Nanobody variants against an OmpR family regulator

The target is a DNA-binding response regulator of the OmpR family, from Propionibacteriales.

Target sequence: MAQVLVVEDEAKIGALLSSALEANGSGVTWCRDGRAALSAVNARAFDLALLDLGLPDVDGIEVCRLLKRRQPQCVVVVLTARRDEMDVIEGLSRGRTTT

Starting nanobody, numbered sequentially rather than by an antibody scheme: DVQLVESGGGLVQPGGSLRLSCAASGDGFEDYVMGWYRQAPGKQRELVATINPLGLTDYADSVKGRFTISRDNAKNTVYLQMNSLRPEDTAVYYCNAHLSFWNGEEKNYWGQGTLVTVSS

The predicted pose of the binder on its target:
Amino acid sequence: MAQVLVVEDEAKIGALLSSALEANGSGVTWCRDGRAALSAVNARAFDLALLDLGLPDVDGIEVCRLLKRRQPQCVVVVLTARRDEMDVIEGLSRGRTTT
Amino acid sequence: DVQLVESGGGLVQPGGSLRLSCAASGDGFEDYVMGWYRQAPGKQRELVATINPLGLTDYADSVKGRFTISRDNAKNTVYLQMNSLRPEDTAVYYCNAHLSFWNGEEKNYWGQGTLVTVSS
Repeated sequence: MAQVLVVEDEAKIGALLSSALEANGSGVTWCRDGRAALSAVNARAFDLALLDLGLPDVDGIEVCRLLKRRQPQCVVVVLTARRDEMDVIEGLSRGRTTT
Repeated sequence: DVQLVESGGGLVQPGGSLRLSCAASGDGFEDYVMGWYRQAPGKQRELVATINPLGLTDYADSVKGRFTISRDNAKNTVYLQMNSLRPEDTAVYYCNAHLSFWNGEEKNYWGQGTLVTVSS
């Protein structure tokens, strides 16, 4: 089961991303700020991270650098706009409906 | 392994200021949670301040607004700026470097301490 980190401070978007990933058989850890993301990175390995740069406590670029350094196997996808987040959600939902 | 060397302690009058430095040697400084702890005579060691790899800080309530922790990853150094010092701040101050891994491994290193005395 793929382990996915979602770093997203907006509750609606984080919930939609988590639901779509879980529906596609992923294990999801959802963090709403950089402090939580650091704790998650220390607690488990991830295969994929979806990262919103607009975090309330740090520049999300710093979380990205941490992830690449601490877990070089983790694929990091930076979500710079709400459209990027919705495109990911729609892609995962389409994959689920074909199974 | 990481070795930590504190400096900057001394005698200061109430209301004065000191800046502590902790020089780290070894690899991976930027990945550690760095911290300052203190131990007054006859008391347990207590947390003063921490700064994590993202630069986020935490402070004990007793030092908030007076002490500032900072780190310089290029120099492998962490600082504690102590302002408005009080007699109750008198203690040996220790630098700490802590890193946990998801597999349960921990790395935890301590300096030898630097004495801060706040007295008239």

Every structure and binding effect here is computed, and none is measured.

Should the binder carry L56G/D58E, its predicted affinity falls far below that of the starting design, which remains the baseline. In CDR2, binder L56 lies against target R35, D57 and V58, while binder D58 forms a salt bridge with target R35. The variant cannot be placed reliably on the target. Glycine removes a packing side chain and glutamate lengthens the acid, so either change could be responsible.

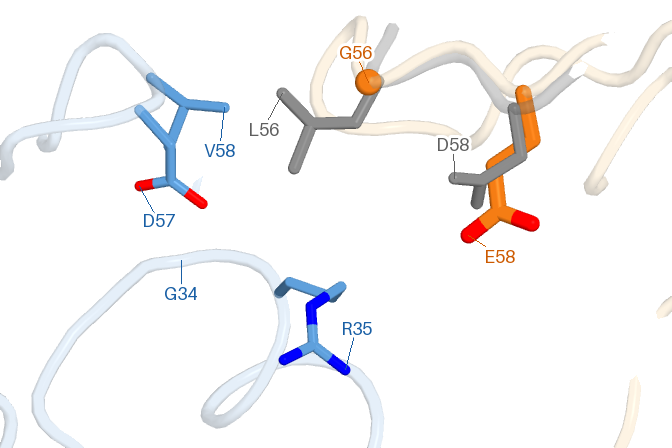
L56G/D58E near target R35, D57 and V58, with old side chains in gray, new ones in orange and target residues in blue. Dashes in these pictures mark polar contacts in a single prediction; some don't hold up in repeat predictions, and the text doesn't count them.

The modelled interface after L56M is less stable than the baseline's, so leucine stays. No dependable binding arrangement emerges. Methionine is also hydrophobic, which suggests that the surface at target R35, D57 and V58 suits leucine's branched shape better than a longer, more flexible chain.

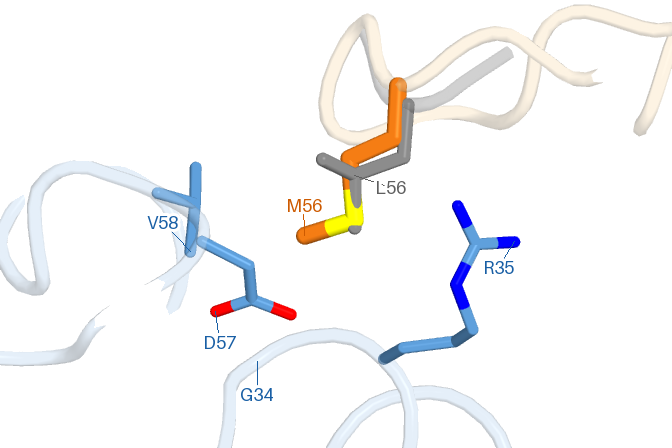
L56M beside target R35, D57 and V58.

P53T/L54K in the binder, compared with the baseline, produces much looser predicted binding and is dropped. In the baseline's CDR2, P53 touches target L38, and L54 nestles among target G34, E62, V63 and L66, all in helices. The variant's position is uncertain. Burying a lysine charge in this mostly nonpolar patch may be costly, as may losing proline's rigidity.

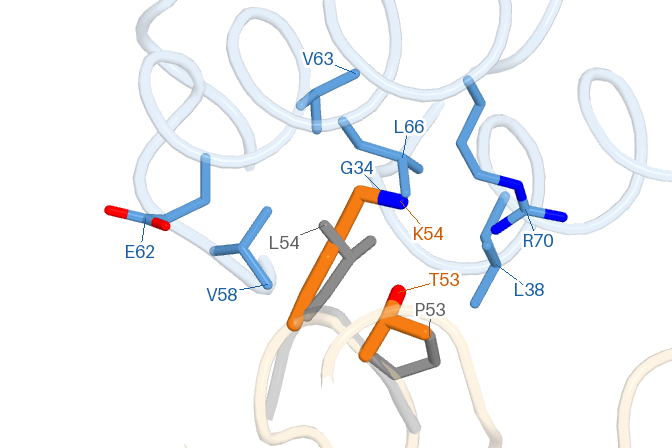
P53T/L54K laid onto the baseline pose, near target G34, L38, E62, V63 and L66.

With F101T, the binder's affinity is expected to rise sharply, and this variant becomes the baseline. Binder position 101, in CDR3, only grazes target N42, both before and after, so the contacts do not explain the gain. A small polar side chain may simply suit the loop better than a large ring with little to rest against.

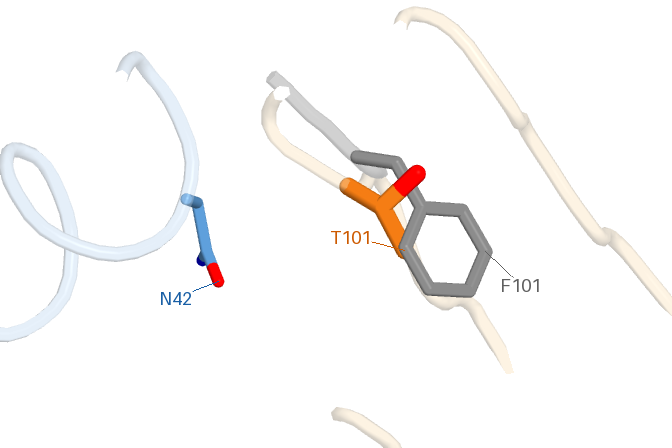
F101T beside target N42.

The interface after L54N/T101V is predicted to be far less stable, and neither change is kept. The variant has no trustworthy placement. Asparagine puts a polar amide where binder L54 meets target V63 and L66, a likely mismatch. Valine also removes the hydroxyl of binder T101, near target N42, and the two effects cannot be separated.

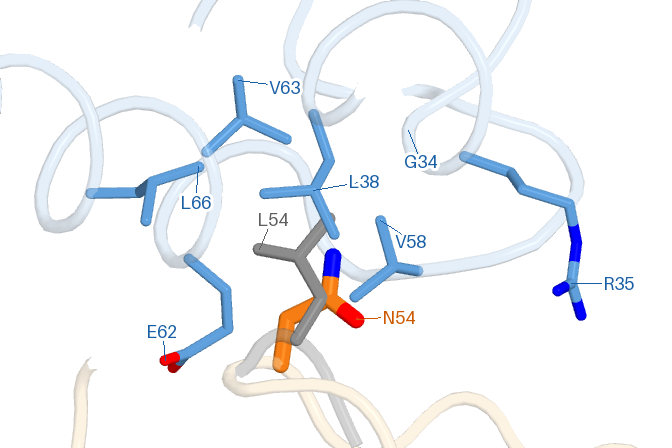
L54N laid onto the baseline pose, among target G34, E62, V63 and L66.

L54M, set against the baseline, gives looser computed binding, so leucine is retained. The methionine still reaches target G34, E62 and V63, and it picks up target L38 and V58 while losing L66. A flexible hydrophobic chain can apparently occupy this patch, but seems to fit less well than leucine.

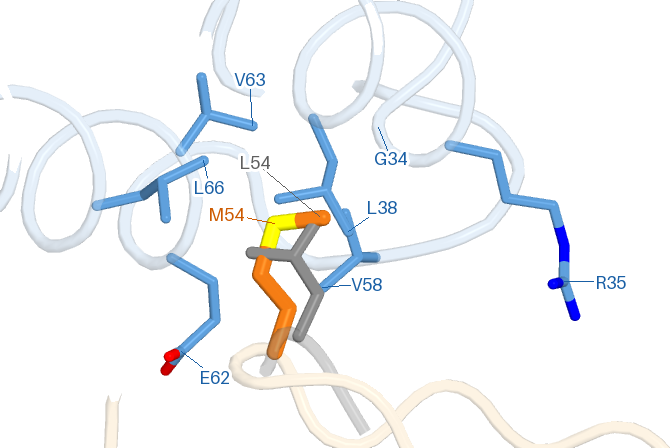
L54M among target G34, L38, V58, E62, V63 and L66.

Should the binder carry L56D, its predicted affinity drops steeply, and the baseline stands. The model finds no convincing complex. An acid might seem a good partner for target R35, but binder L56 also lies against target D57 and V58. Aspartate probably gives up nonpolar packing while bringing a like charge close to target D57.

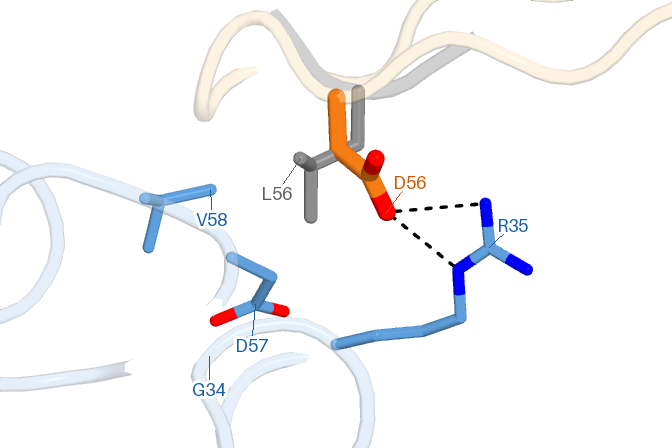
L56D beside target R35, D57 and V58.

After D31T/L56Y, the modelled interface is much less stable, and the pair is discarded. Binder D31, in CDR1, rests against target R69 and R70, forming salt bridges with both and a backbone hydrogen bond to R70. The variant is too poorly placed to show new contacts. Threonine cannot supply that charge, and tyrosine may be too bulky beside target R35 and V58, so both changes are suspect.

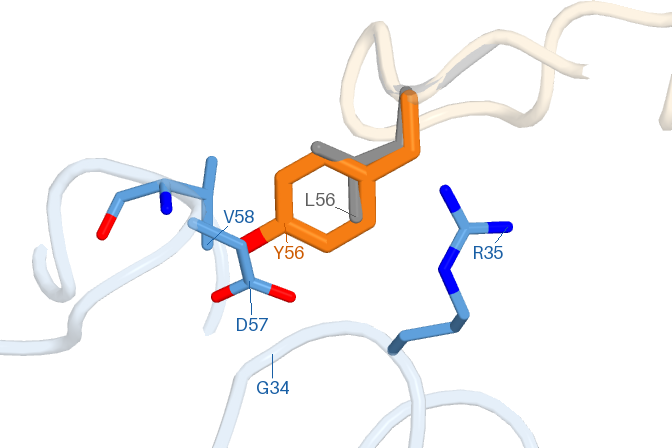
L56Y laid onto the baseline pose, beside target R35, D57 and V58.

D31Y/L54Y produces far looser predicted binding than the baseline and is not carried forward. No clear binding mode remains. One tyrosine removes the acid facing target R69 and R70, while the other puts a large ring where leucine fits against target V63 and L66. Lost charge pairing, crowding or both could account for the result.

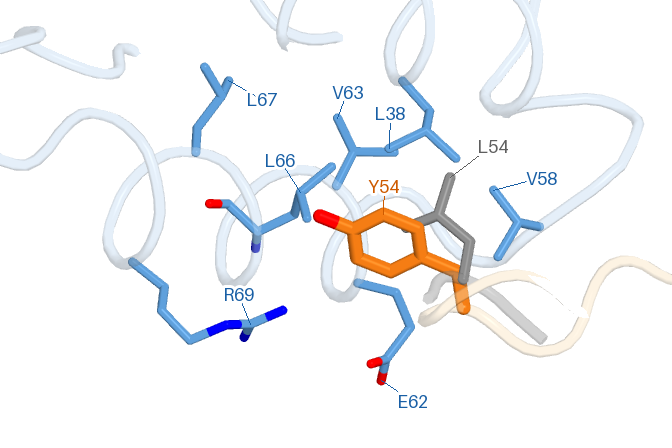
L54Y laid onto the baseline pose, near target L38, E62, V63 and L66.

If the binder takes W102F, its affinity is expected to fall a long way, so the baseline is unchanged. Binder W102, in CDR3, shares a backbone-to-backbone hydrogen bond with target N42 and covers target A43, R44, A45 and Q71. The variant does not dock with any certainty. Phenylalanine is smaller and has no polar group on its ring, which may matter on this partly polar surface.

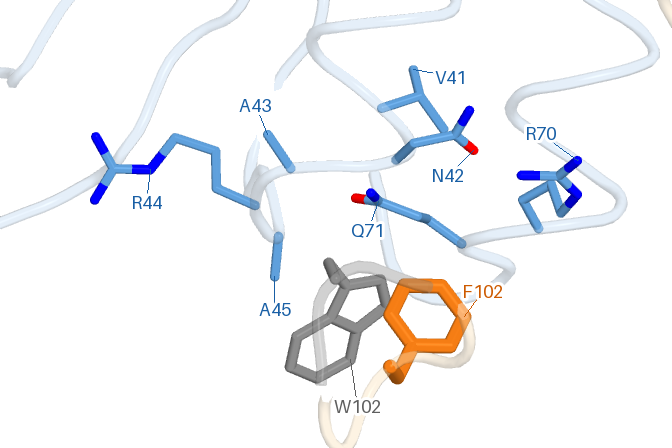
W102F laid onto the baseline pose, near target N42, A43, R44, A45 and Q71.

The interface after L56D/D58P is computed to be far less stable, and both changes are dropped. The binder's placement is again unresolved. L56D alone already brings a large loss. Proline additionally removes the acid that pairs with target R35, but its own cost cannot be read from this variant.

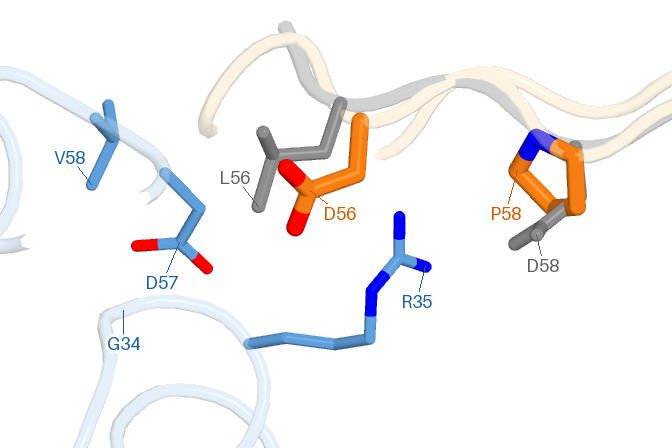
L56D/D58P laid onto the baseline pose, beside target R35, D57 and V58.

E30I/W102Y in the binder, compared with the baseline, produces tighter predicted binding, and both changes join F101T in the new baseline. In CDR1, binder I30 still leans on target R69, although the salt bridge made by E30 is gone. Binder Y102 keeps the backbone hydrogen bond with target N42 and the packing against A43, R44 and A45, losing target Q71 but now also resting on N42. Given the phenylalanine result, an aromatic ring with a polar group may be what suits this site. Neither change is tested alone, so the gain belongs to the pair.

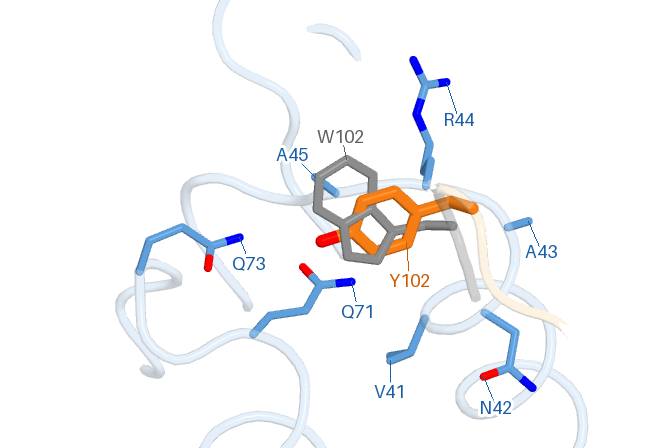
W102Y near target N42, A43, R44, A45 and Q71.

Should the binder carry V33D/S100D, its predicted affinity rises, and this variant becomes the baseline. Binder V33, in CDR1, has no consistent target contact, and D33 only brushes target L38. Binder position 100, in CDR3, stays at the fringe of target N42. Elsewhere, binder D31 regains its backbone hydrogen bond to target R70, and binder T101 settles against target N42. The benefit may therefore be indirect, through loop positioning or general attraction to an arginine-rich surface, and cannot be assigned to either aspartate.

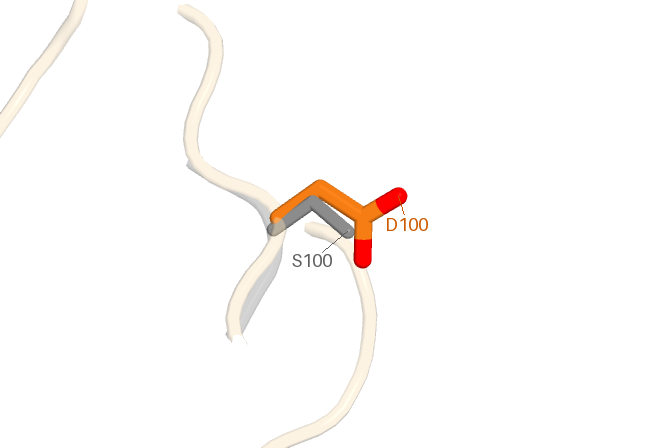
S100D, with no target residue close enough to be drawn.

The modelled interface after N52W is much less stable, so asparagine stays. Binder N52, in CDR2, sits against target L38 alongside binder P53, and the variant yields no credible bound structure. Although target L38 is hydrophobic, there is probably too little room here for an indole ring.

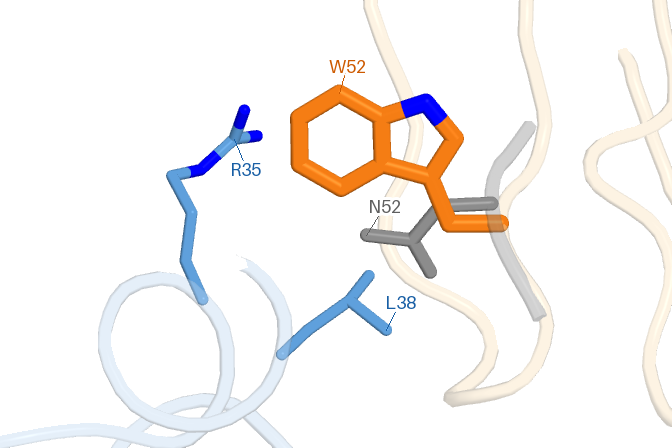
N52W beside target R35 and L38.

D58P, relative to the baseline, gives looser computed binding and is set aside. The salt bridge with target R35 disappears, and proline makes no lasting contact in its place. Binder L56 gains packing against target V58, as does binder Y102 against target N42, without making up the loss. The charge pair appears useful, though proline's constraint on the backbone may also contribute.

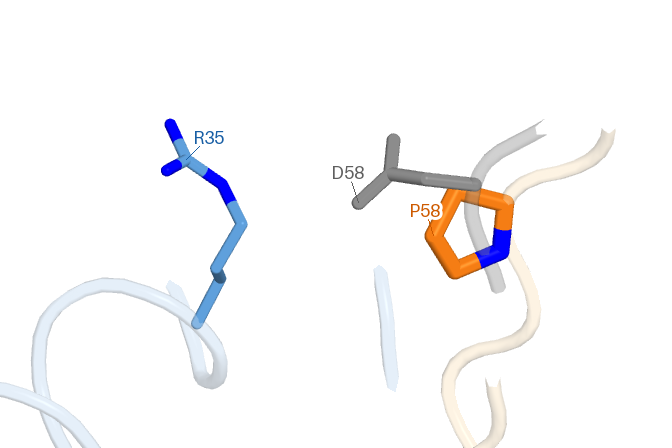
D58P beside target R35.

With L54A, the binder's affinity is predicted to fall sharply, and the baseline holds. Binder L54 now touches target G34, V58, E62, V63 and L66, whereas the alanine variant has no well-defined position on the target. A lone methyl group presumably leaves most of that patch uncovered.

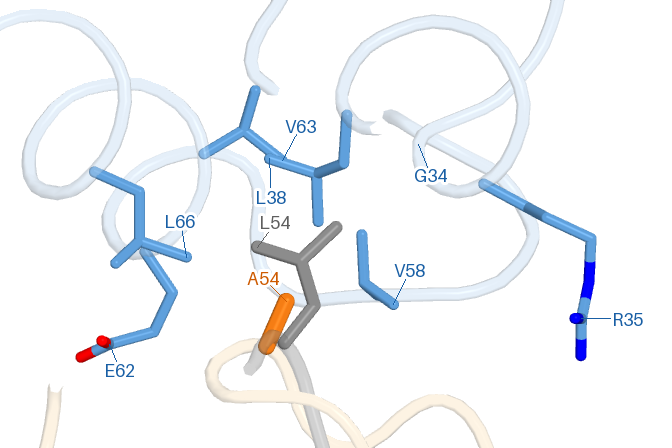
L54A among target G34, V58, E62, V63 and L66.

The interface after L54V is expected to be far less stable, and leucine is kept. The complex is too uncertain for its contacts to be read. Valine is shorter than leucine and branches next to the backbone, so it probably cannot reach as far toward target V63 and L66. Hydrophobicity alone does not seem to be enough.

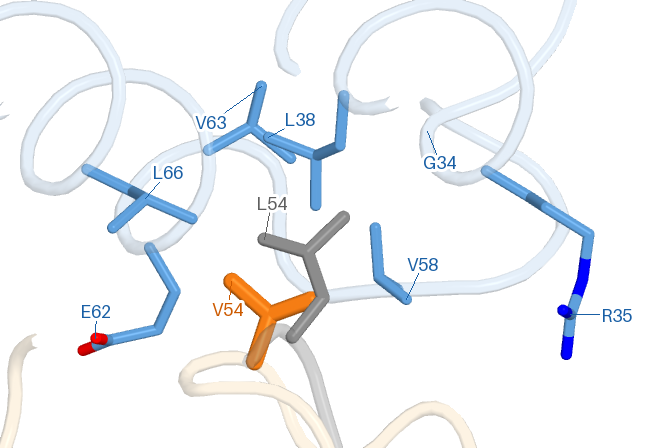
L54V among target G34, V58, E62, V63 and L66.

The best design overall carries E30I/V33D/S100D/F101T/W102Y. Its interface is modelled with confidence, and it is predicted to bind far better than the starting nanobody.

Final sequence: DVQLVESGGGLVQPGGSLRLSCAASGDGFIDYDMGWYRQAPGKQRELVATINPLGLTDYADSVKGRFTISRDNAKNTVYLQMNSLRPEDTAVYYCNAHLDTYNGEEKNYWGQGTLVTVSS

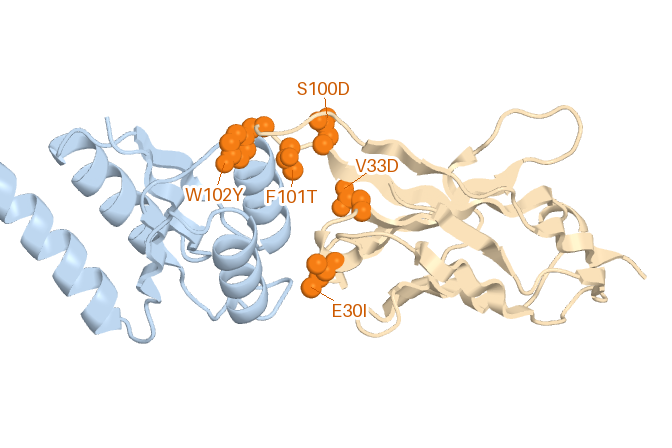
The whole final complex, with the target in pale blue, the binder in pale orange and side chains that differ from the start as orange spheres.

For this target, the predictions favor leaving CDR2 intact. Binder L54 covers the patch formed by target G34, V58, E62, V63 and L66, and binder L56 lies against target R35 and D57. Both positions prefer leucine, even over methionine. Compact binder residues N52 and P53 meet target L38, while target R35 takes a backbone hydrogen bond from binder T57 and a salt bridge from binder D58.

In CDR1, the favored design keeps an acid at binder position 31, facing target R69 and R70, although that residue is only ever changed alongside another. Binder position 30 can do without its charge. In CDR3, the predictions favor threonine over phenylalanine at 101, and tyrosine or tryptophan at 102, where the backbone bonds to target N42 and the ring covers target A43, R44 and A45. Aspartates at binder positions 33 and 100 help as a pair despite little direct contact.

The predictions argue against shortening binder L54, putting an acid at 56, a bulky ring at 52, proline at 58 or phenylalanine at 102. Polar, charged or aromatic residues at 54, and glycine or tyrosine at 56, also look unfavorable, though that evidence comes only from paired changes.